Interface mutations in a minibinder against a Nocardia transcriptional regulator

The starting design is a 68-residue minibinder that rests its first and fourth helices against a largely helical surface of a helix-turn-helix transcriptional regulator from Nocardia. All structures and outcomes here come from computational prediction and assessment of the interface, not from measurement.

Target sequence: MDIMETSAADPGDNRDDDKDDAERRMDEAAHRLDLCLGEAIRILRVTRRWSQDELAARVRLSKKTIGRIEKGQTSMSTPQMFRIATALGVEVGDLVQRATDLQAEGFGG

Starting design: MKKKEKKLNKILEEAFEAWFLDGDKKESDKLLLKLDKKDLKKFLKNADFNDKTKFAVEYLYDQAIKKQ

Folding the sequences together gives this model.
């Protein structure tokens, strides 16, 4: 029997270098940030008793885009993040703080 | 990228991943506390991170410093 157990990858089946794995991890981490930021926005919007249409109108975005942002299905641009924070009566740093609190509570996984 | 900037970039990536991917705030804080605030702000101004990640990393750093 000449098959050996691999330690990190199958023997002779090495694929990409550590660079590609690092990019994948960074992308996944950024996506988790998007999930937590989106939930923070949803909670703030709901606390103000606003519909998604009402937030969208205030920040000049479609309802569909607001829904995607809240679900972490798209990343906000910098202008969008500032406009949303301003409409919700918070600073961008407050959104980030809320996102880290949600991460600490296990949101999204 | 300069050697110093590559080191700073790696530390920031690892800290961000430690918190937002691995859920390990202790490791993230440990990494961030290796950085000086002036170096961080100067580096982030020119870093190849998107602005959302820059805000998050700067916030995480400020939190780590507060807890010291």
């Amino acid at each position: 029997m000449d098959i050996m157990e691999t330690s990190a990858a199958d023997p002779g089946d090495n694929r990409d270098d550590d660079k590609d794995d690092a990019e994948r991890r960074m992308d996944e981490a950024a996506h988790r940030l998007d999930l937590c930021l989106g939930e923070a926005i949803r909670i703030l919007r709901v606390t103000r008793r606003w519909s998604q249409d009402e937030l969208a109108a205030r920040v000049r975005l479609s309802k569909k885009t607001i829904g995607r942002i809240e679900k972490g299905q798209t990343s906000m641009s910098t202008p969008q993040m500032f406009r949303i924070a301003t409409a919700l009566g918070v600073e961008v740093g407050d959104l980030v703080q809320r996102a880290t609190d949600l991460q600490a509570e296990g949101f999204g996984g | 990228m300069k050697k110093k900037e590559k080191k700073l970039n790696k530390i920031l990536e690892e800290a961000f991943e430690a918190w937002f991917l691995d859920g390990d705030k202790k490791e993230s804080d440990k990494l961030l506390l290796k950085l000086d605030k002036k170096d961080l702000k100067k580096f982030l101004k020119n870093a190849d991170f998107n602005d959302k990640t820059k805000f998050a990393v700067e916030y995480l750093y400020d939190q780590a410093i507060k807890k010291q």

The binder's first helix lays Phe16, Phe20 and Leu21 along the target helix that carries Met26, Ala29 and Leu33. Its fourth helix sets Phe55 and Tyr59 against a patch that includes the target's Met81, Val92 and Val96. Each mutant is compared with its parent, the best design up to that point.

The first mutation, F16V, replaces a binder ring that lies across the target's Met26, Ala29, Ala30 and Leu33. With F16V, the binder is predicted to hold the target less firmly. No reliable bound arrangement emerges. Valine is probably too short to cover the shallow surface formed by the two alanines.

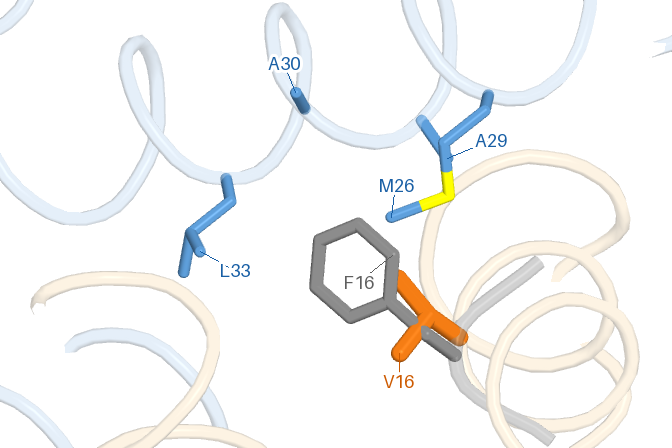
F16V is shown with the old side chain in gray, the new one in orange and target Met26, Ala29, Ala30 and Leu33 in blue. Throughout, dashed lines are the polar contacts of just the one model drawn; the description keeps to bonds found in a majority of the models.

F16M/F20S changes the same ring together with Phe20, which touches the target's Ala29, Leu33, Thr100 and Gln103. Predicted engagement of the target wanes sharply. The mutant cannot be placed with confidence, plausibly because a flexible chain and a small hydroxyl replace much of the first helix's aromatic face.

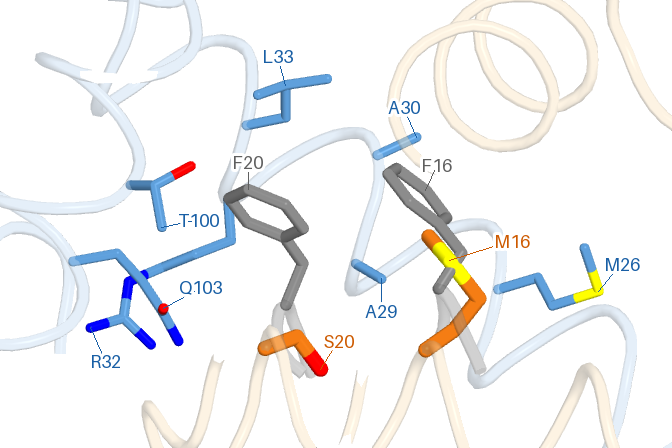
F16M/F20S is shown with target Met26, Ala29, Ala30, Leu33, Thr100 and Gln103.

E17D shortens the binder's Glu17, which forms a salt bridge with target Arg25 and a hydrogen bond to the backbone of target Met26. The computed verdict is a large loss. The binding geometry becomes uncertain. Aspartate may hold the charge in a less suitable place, and it generally favors helices less than glutamate does.

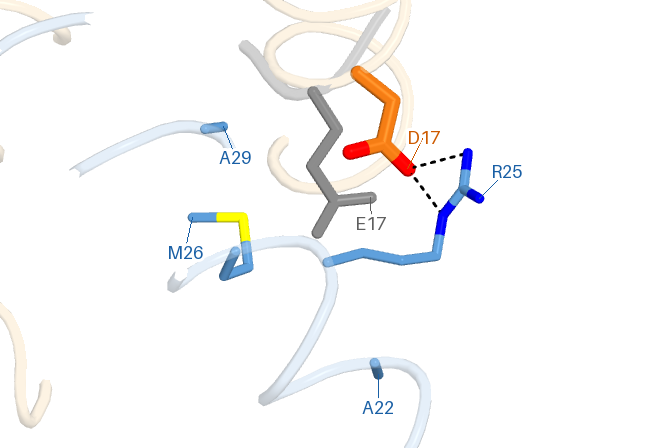
E17D appears beside target Ala22, Arg25, Met26 and Ala29.

F16V/K52N pairs the earlier valine with a fourth-helix mutation at Lys52, which lies against target Leu33 and Leu37, forms a salt bridge with Asp34 and hydrogen-bonds to Ser75. With both mutations, the binder is expected to hold the target far less firmly. No dependable complex is obtained. The loss exceeds that of F16V alone, suggesting that asparagine adds a cost in this setting.

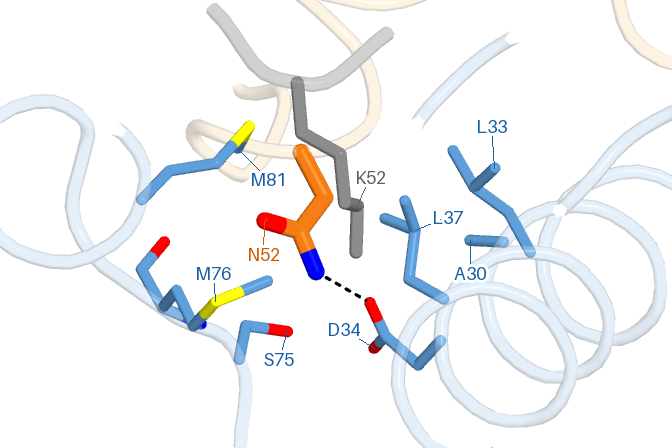
The K52N site is drawn with target Leu33, Asp34, Leu37 and Ser75.

F20I keeps a hydrophobic side chain where the binder's Phe20 spans target Ala29, Leu33, Thr100 and Gln103. Modelled engagement falls steeply. The binder's placement is unresolved, but a branched aliphatic group probably cannot bridge two target helices as the flat ring does.

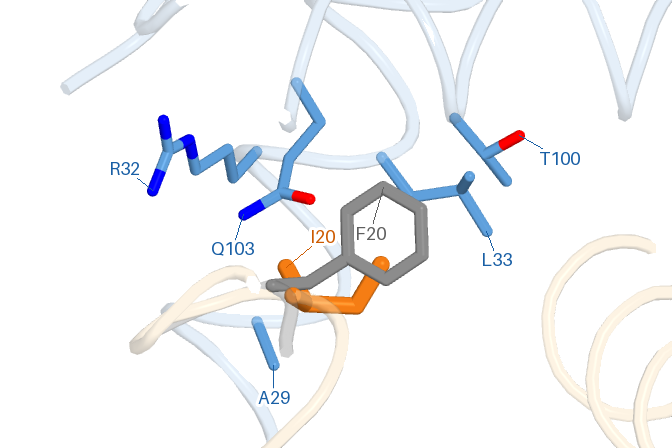
F20I is shown among target Ala29, Arg32, Leu33, Thr100 and Gln103.

F16Y adds a hydroxyl to the binder ring covering target Met26, Ala29, Ala30 and Leu33. The predicted verdict is a heavy loss. No trustworthy contacts can be assigned, although burying a polar group on this nonpolar patch would be expected to carry a penalty.

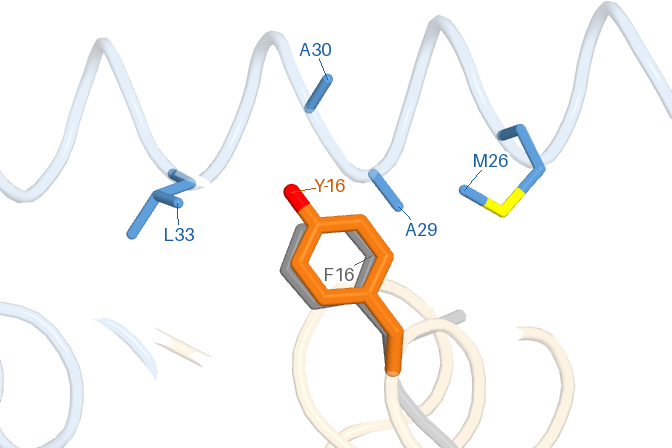
F16Y is shown facing target Met26, Ala29, Ala30 and Leu33.

F20G/T53Y removes the binder ring between target Leu33 and Thr100 and enlarges the fourth helix's Thr53, which only grazes target Met26. With this pair, the modelled hold on the target is much less firm. No clear binding mode results. Glycine could both leave a gap and loosen the helix, but its effect cannot be separated from the tyrosine's.

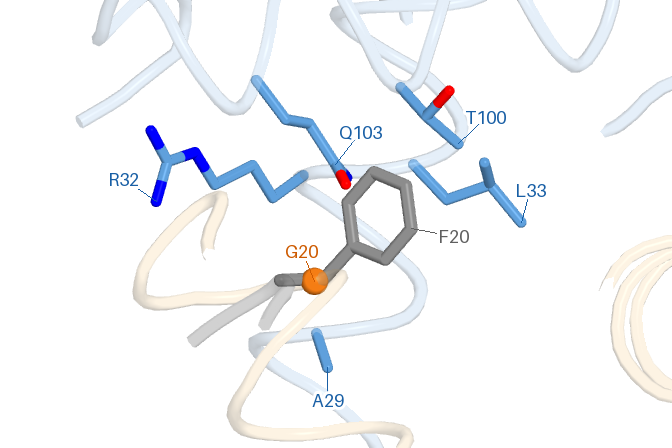
The F20G site appears with target Ala29, Arg32, Leu33, Thr100 and Gln103.

F20K/Y59R puts positive charges in place of the binder's Phe20, next to target Leu33, and Tyr59, which rests on target Val96, Gln97 and Thr100. Predicted engagement weakens greatly. The bound position is uncertain, and long charged chains are probably poor substitutes for rings on these partly nonpolar surfaces.

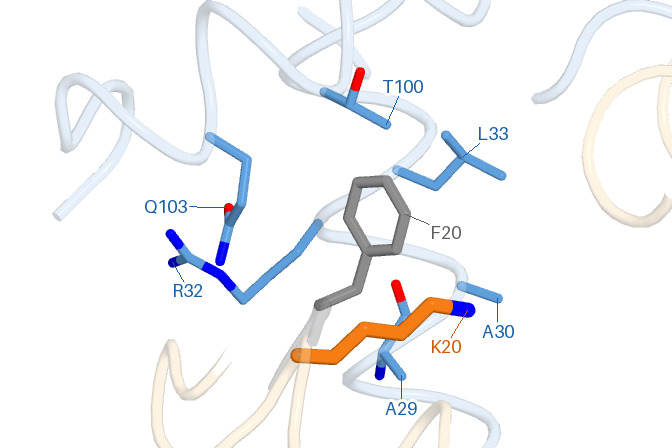
F20K, with the mutant laid onto the earlier design's pose, is shown near target Ala29, Arg32, Leu33, Thr100 and Gln103.

E17L/F20G replaces the glutamate paired with target Arg25 and again removes the ring beside target Leu33. The computed verdict is a loss. This mutant also lacks a reliable placement. The missing ring is a plausible cause, though no contacts explain why the loss is milder than with F20G/T53Y.

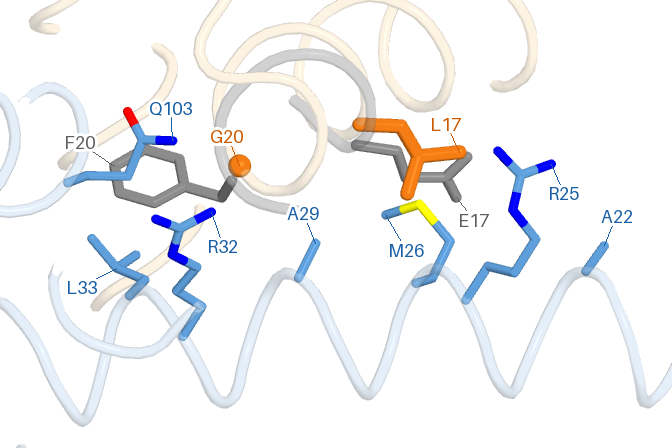
E17L/F20G is drawn with target Arg25, Met26, Ala29, Leu33 and Gln103.

F16G strips away the binder side chain that covers target Met26, Ala29, Ala30 and Leu33. With F16G, the binder is predicted to grip far less firmly. No convincing complex forms in the model. Glycine fares worse than valine, consistent with a need for nonpolar bulk here, and the starting design remains the parent.

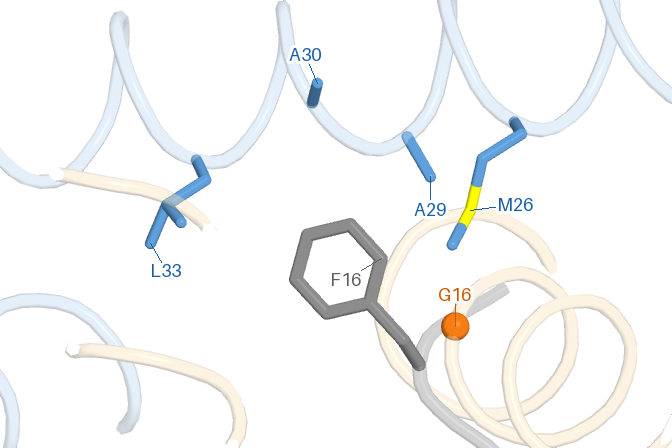
F16G appears opposite target Met26, Ala29, Ala30 and Leu33.

W19K exchanges a first-helix tryptophan that leans on target Gln103 and Ala104 and hydrogen-bonds to that glutamine through its own backbone. Predicted engagement intensifies, and this mutant becomes the parent. The binder's Lys19 keeps the backbone bond and lies against target Thr100. Farther away, binder Asn50 and Asp51 gain hydrogen bonds to target Ser75 and the Thr78 backbone, respectively, while binder Lys52 and Ala56 lose some packing. A slimmer, flexible side chain may let the binder settle differently.

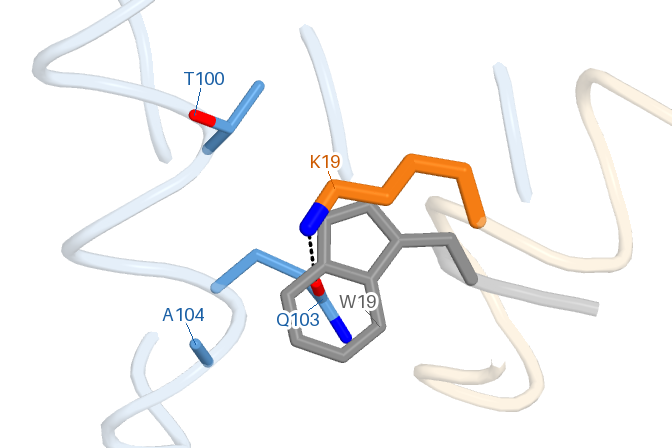
W19K is shown beside target Thr100, Gln103 and Ala104.

E17S places a small, neutral residue where the binder's Glu17 bonds to target Arg25 and the Met26 backbone. The predicted verdict is a large gain, and E17S is carried forward with W19K. Serine gives up both bonds and simply touches Arg25, while binder Lys52 regains target Leu37 and binder Phe55 reaches target Gly93. These contacts do not readily explain so large a gain. Since aspartate fares badly, albeit in an earlier parent, removing the charge may matter more than shortening the chain.

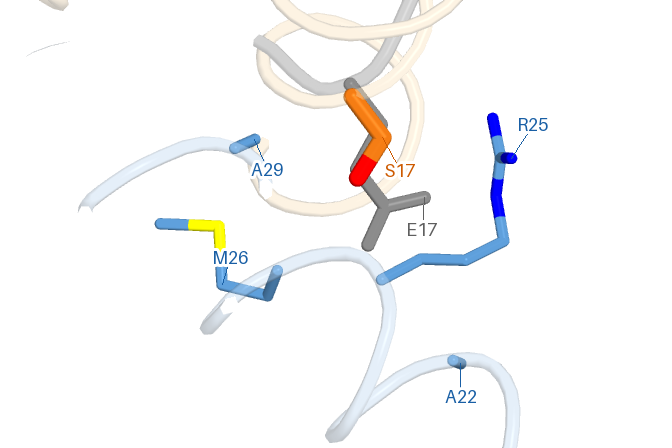
E17S is drawn with target Ala22, Arg25, Met26 and Ala29.

K52T replaces a binder lysine that now contacts target Ala30, Leu33, Leu37 and Met81 and forms a salt bridge with Asp34. With K52T, the binder is predicted to hold the target about as firmly, so the parent is unchanged. Threonine hydrogen-bonds to target Asp34 and Ser75 and nestles against Leu37, Met76 and Met81, which may offset the lost salt bridge.

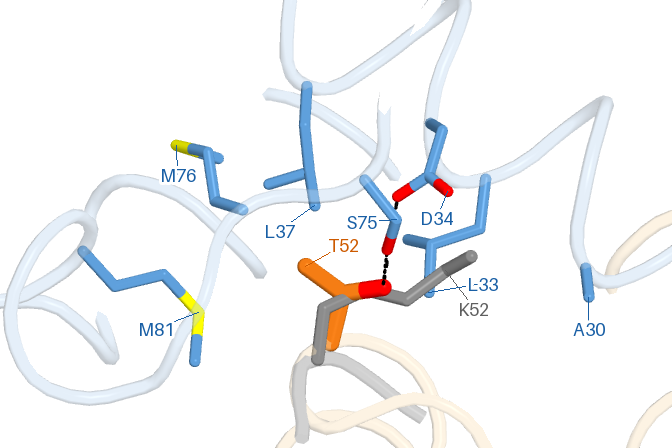
K52T is shown among target Asp34, Leu37, Ser75, Met76 and Met81.

D22A/N50L alters the binder's Asp22, which forms a salt bridge with target Arg25, and its loop residue Asn50, which hydrogen-bonds to target Ser75. Computed engagement wanes sharply. The alanine makes no lasting contact, and the leucine only brushes Ser75. One or both polar links probably help secure the interface, but this mutant cannot distinguish them.

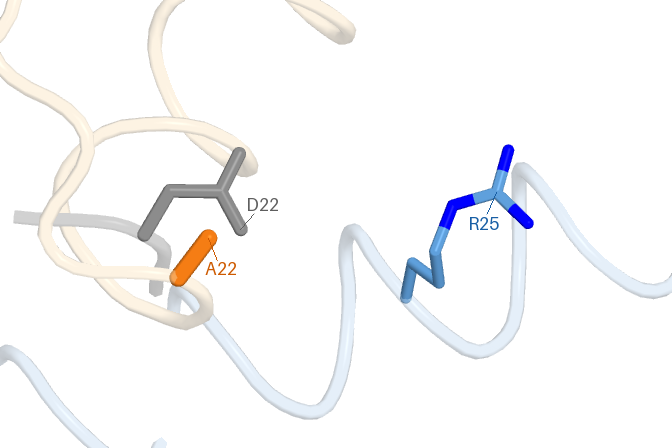
The D22A site appears with target Arg25.

L12V/K52T combines a first-helix mutation at Leu12, which has no persistent target contact, with replacement of the lysine paired to target Asp34. The modelled verdict is a gain, and both mutations enter the parent. Thr52 makes the same contacts as in the single mutant, and Val12 stays off the interface. Because K52T alone is neutral, valine appears to contribute, by itself or together with threonine, perhaps through packing within the binder.

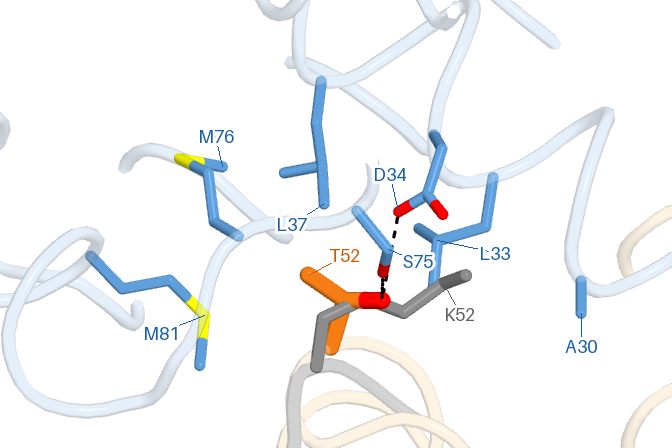
The K52T site of L12V/K52T is drawn with target Asp34, Leu37, Ser75, Met76 and Met81.

K6Q removes a charge early in the first helix, where the binder's Lys6 has no regular partner on the target. With K6Q, the predicted hold is about as firm, and the mutation is not retained. Glutamine likewise finds no steady partner, which probably accounts for the unchanged result.

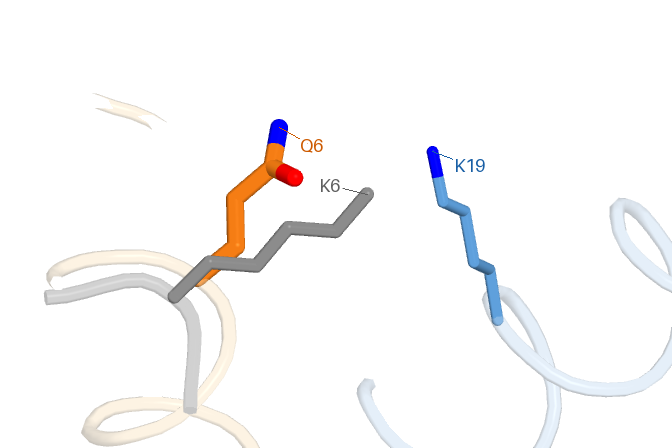
K6Q is shown with the target's Lys19.

F16Y, now made in the L12V/E17S/W19K/K52T parent, again modifies the ring over target Met26, Ala29, Ala30 and Leu33. Predicted engagement wanes, and phenylalanine stays. This time the tyrosine can be placed, and it touches the same target residues. Its loss in both backgrounds suggests that the hydroxyl sheds water without finding a compensating hydrogen bond.

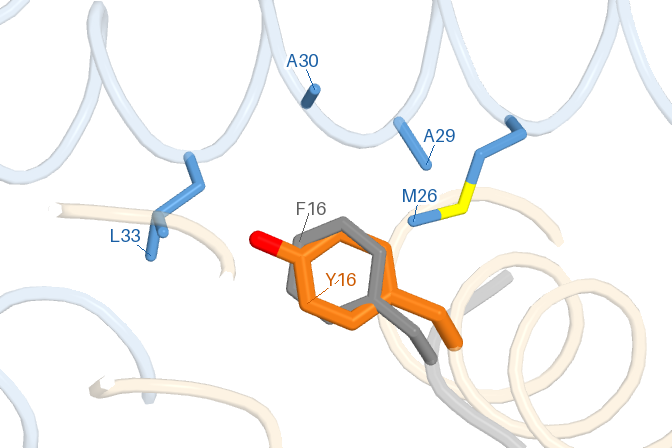
F16Y appears against target Met26, Ala29, Ala30 and Leu33.

T53I puts a nonpolar side chain where the binder's Thr53 lightly contacts target Met26, Ala30 and Leu33. The computed verdict is neutral, and the parent is kept. Isoleucine sits more fully against Met26 and Ala30, but binder Thr52 loses target Met81 and binder Phe55 loses target Val96, so the changes may cancel.

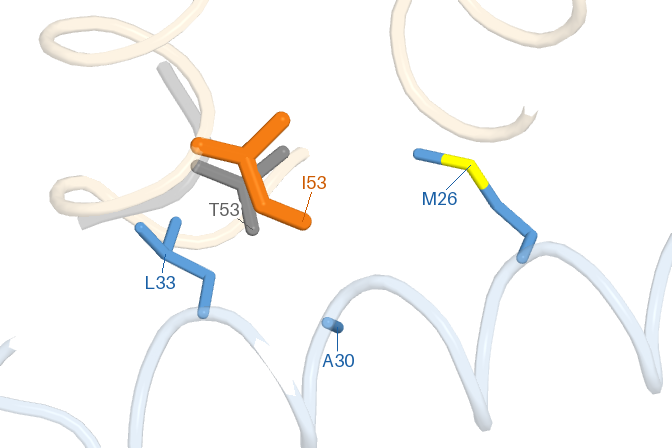
T53I is drawn beside target Met26, Ala30 and Leu33.

The best design overall is L12V/E17S/W19K/K52T. Its interface is modelled with confidence, and it is predicted to engage the target far better than the starting design.

Final design: MKKKEKKLNKIVEEAFSAKFLDGDKKESDKLLLKLDKKDLKKFLKNADFNDTTKFAVEYLYDQAIKKQ

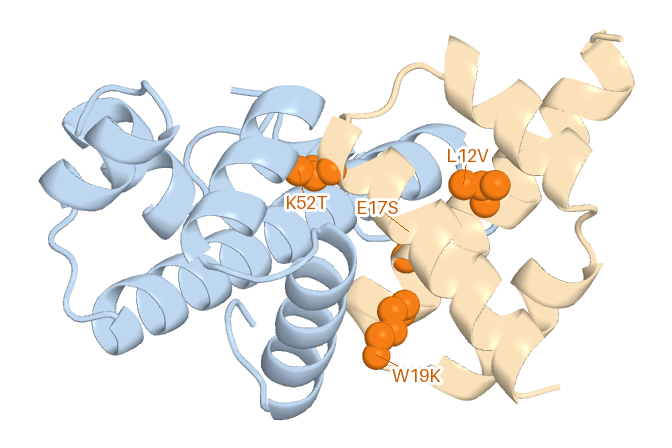
The whole final complex is shown with the target in pale blue, the binder in pale orange and the side chains that differ from the start as orange spheres.

Against this target, the predictions favor a nonpolar center built on phenylalanines at binder positions 16 and 20, covering the target's Ala29 and Leu33 and their neighbors. The binder's Leu21, Phe55 and Tyr59 extend that surface, although none is tested alone. Around it, the favored design keeps polar links from binder Asp22 to target Arg25, from binder Asn50 to target Ser75 and from binder Asp51 to target Thr78. On the binder, small neutral serine is preferred at 17 and lysine over tryptophan at 19. Position 52 accepts lysine or threonine, both able to bond with target Asp34, and threonine comes out ahead when accompanied by valine at 12. The predictions argue against shrinking either central phenylalanine, adding a hydroxyl at 16, placing aspartate at 17, or removing the polar groups at 22 and 50 together.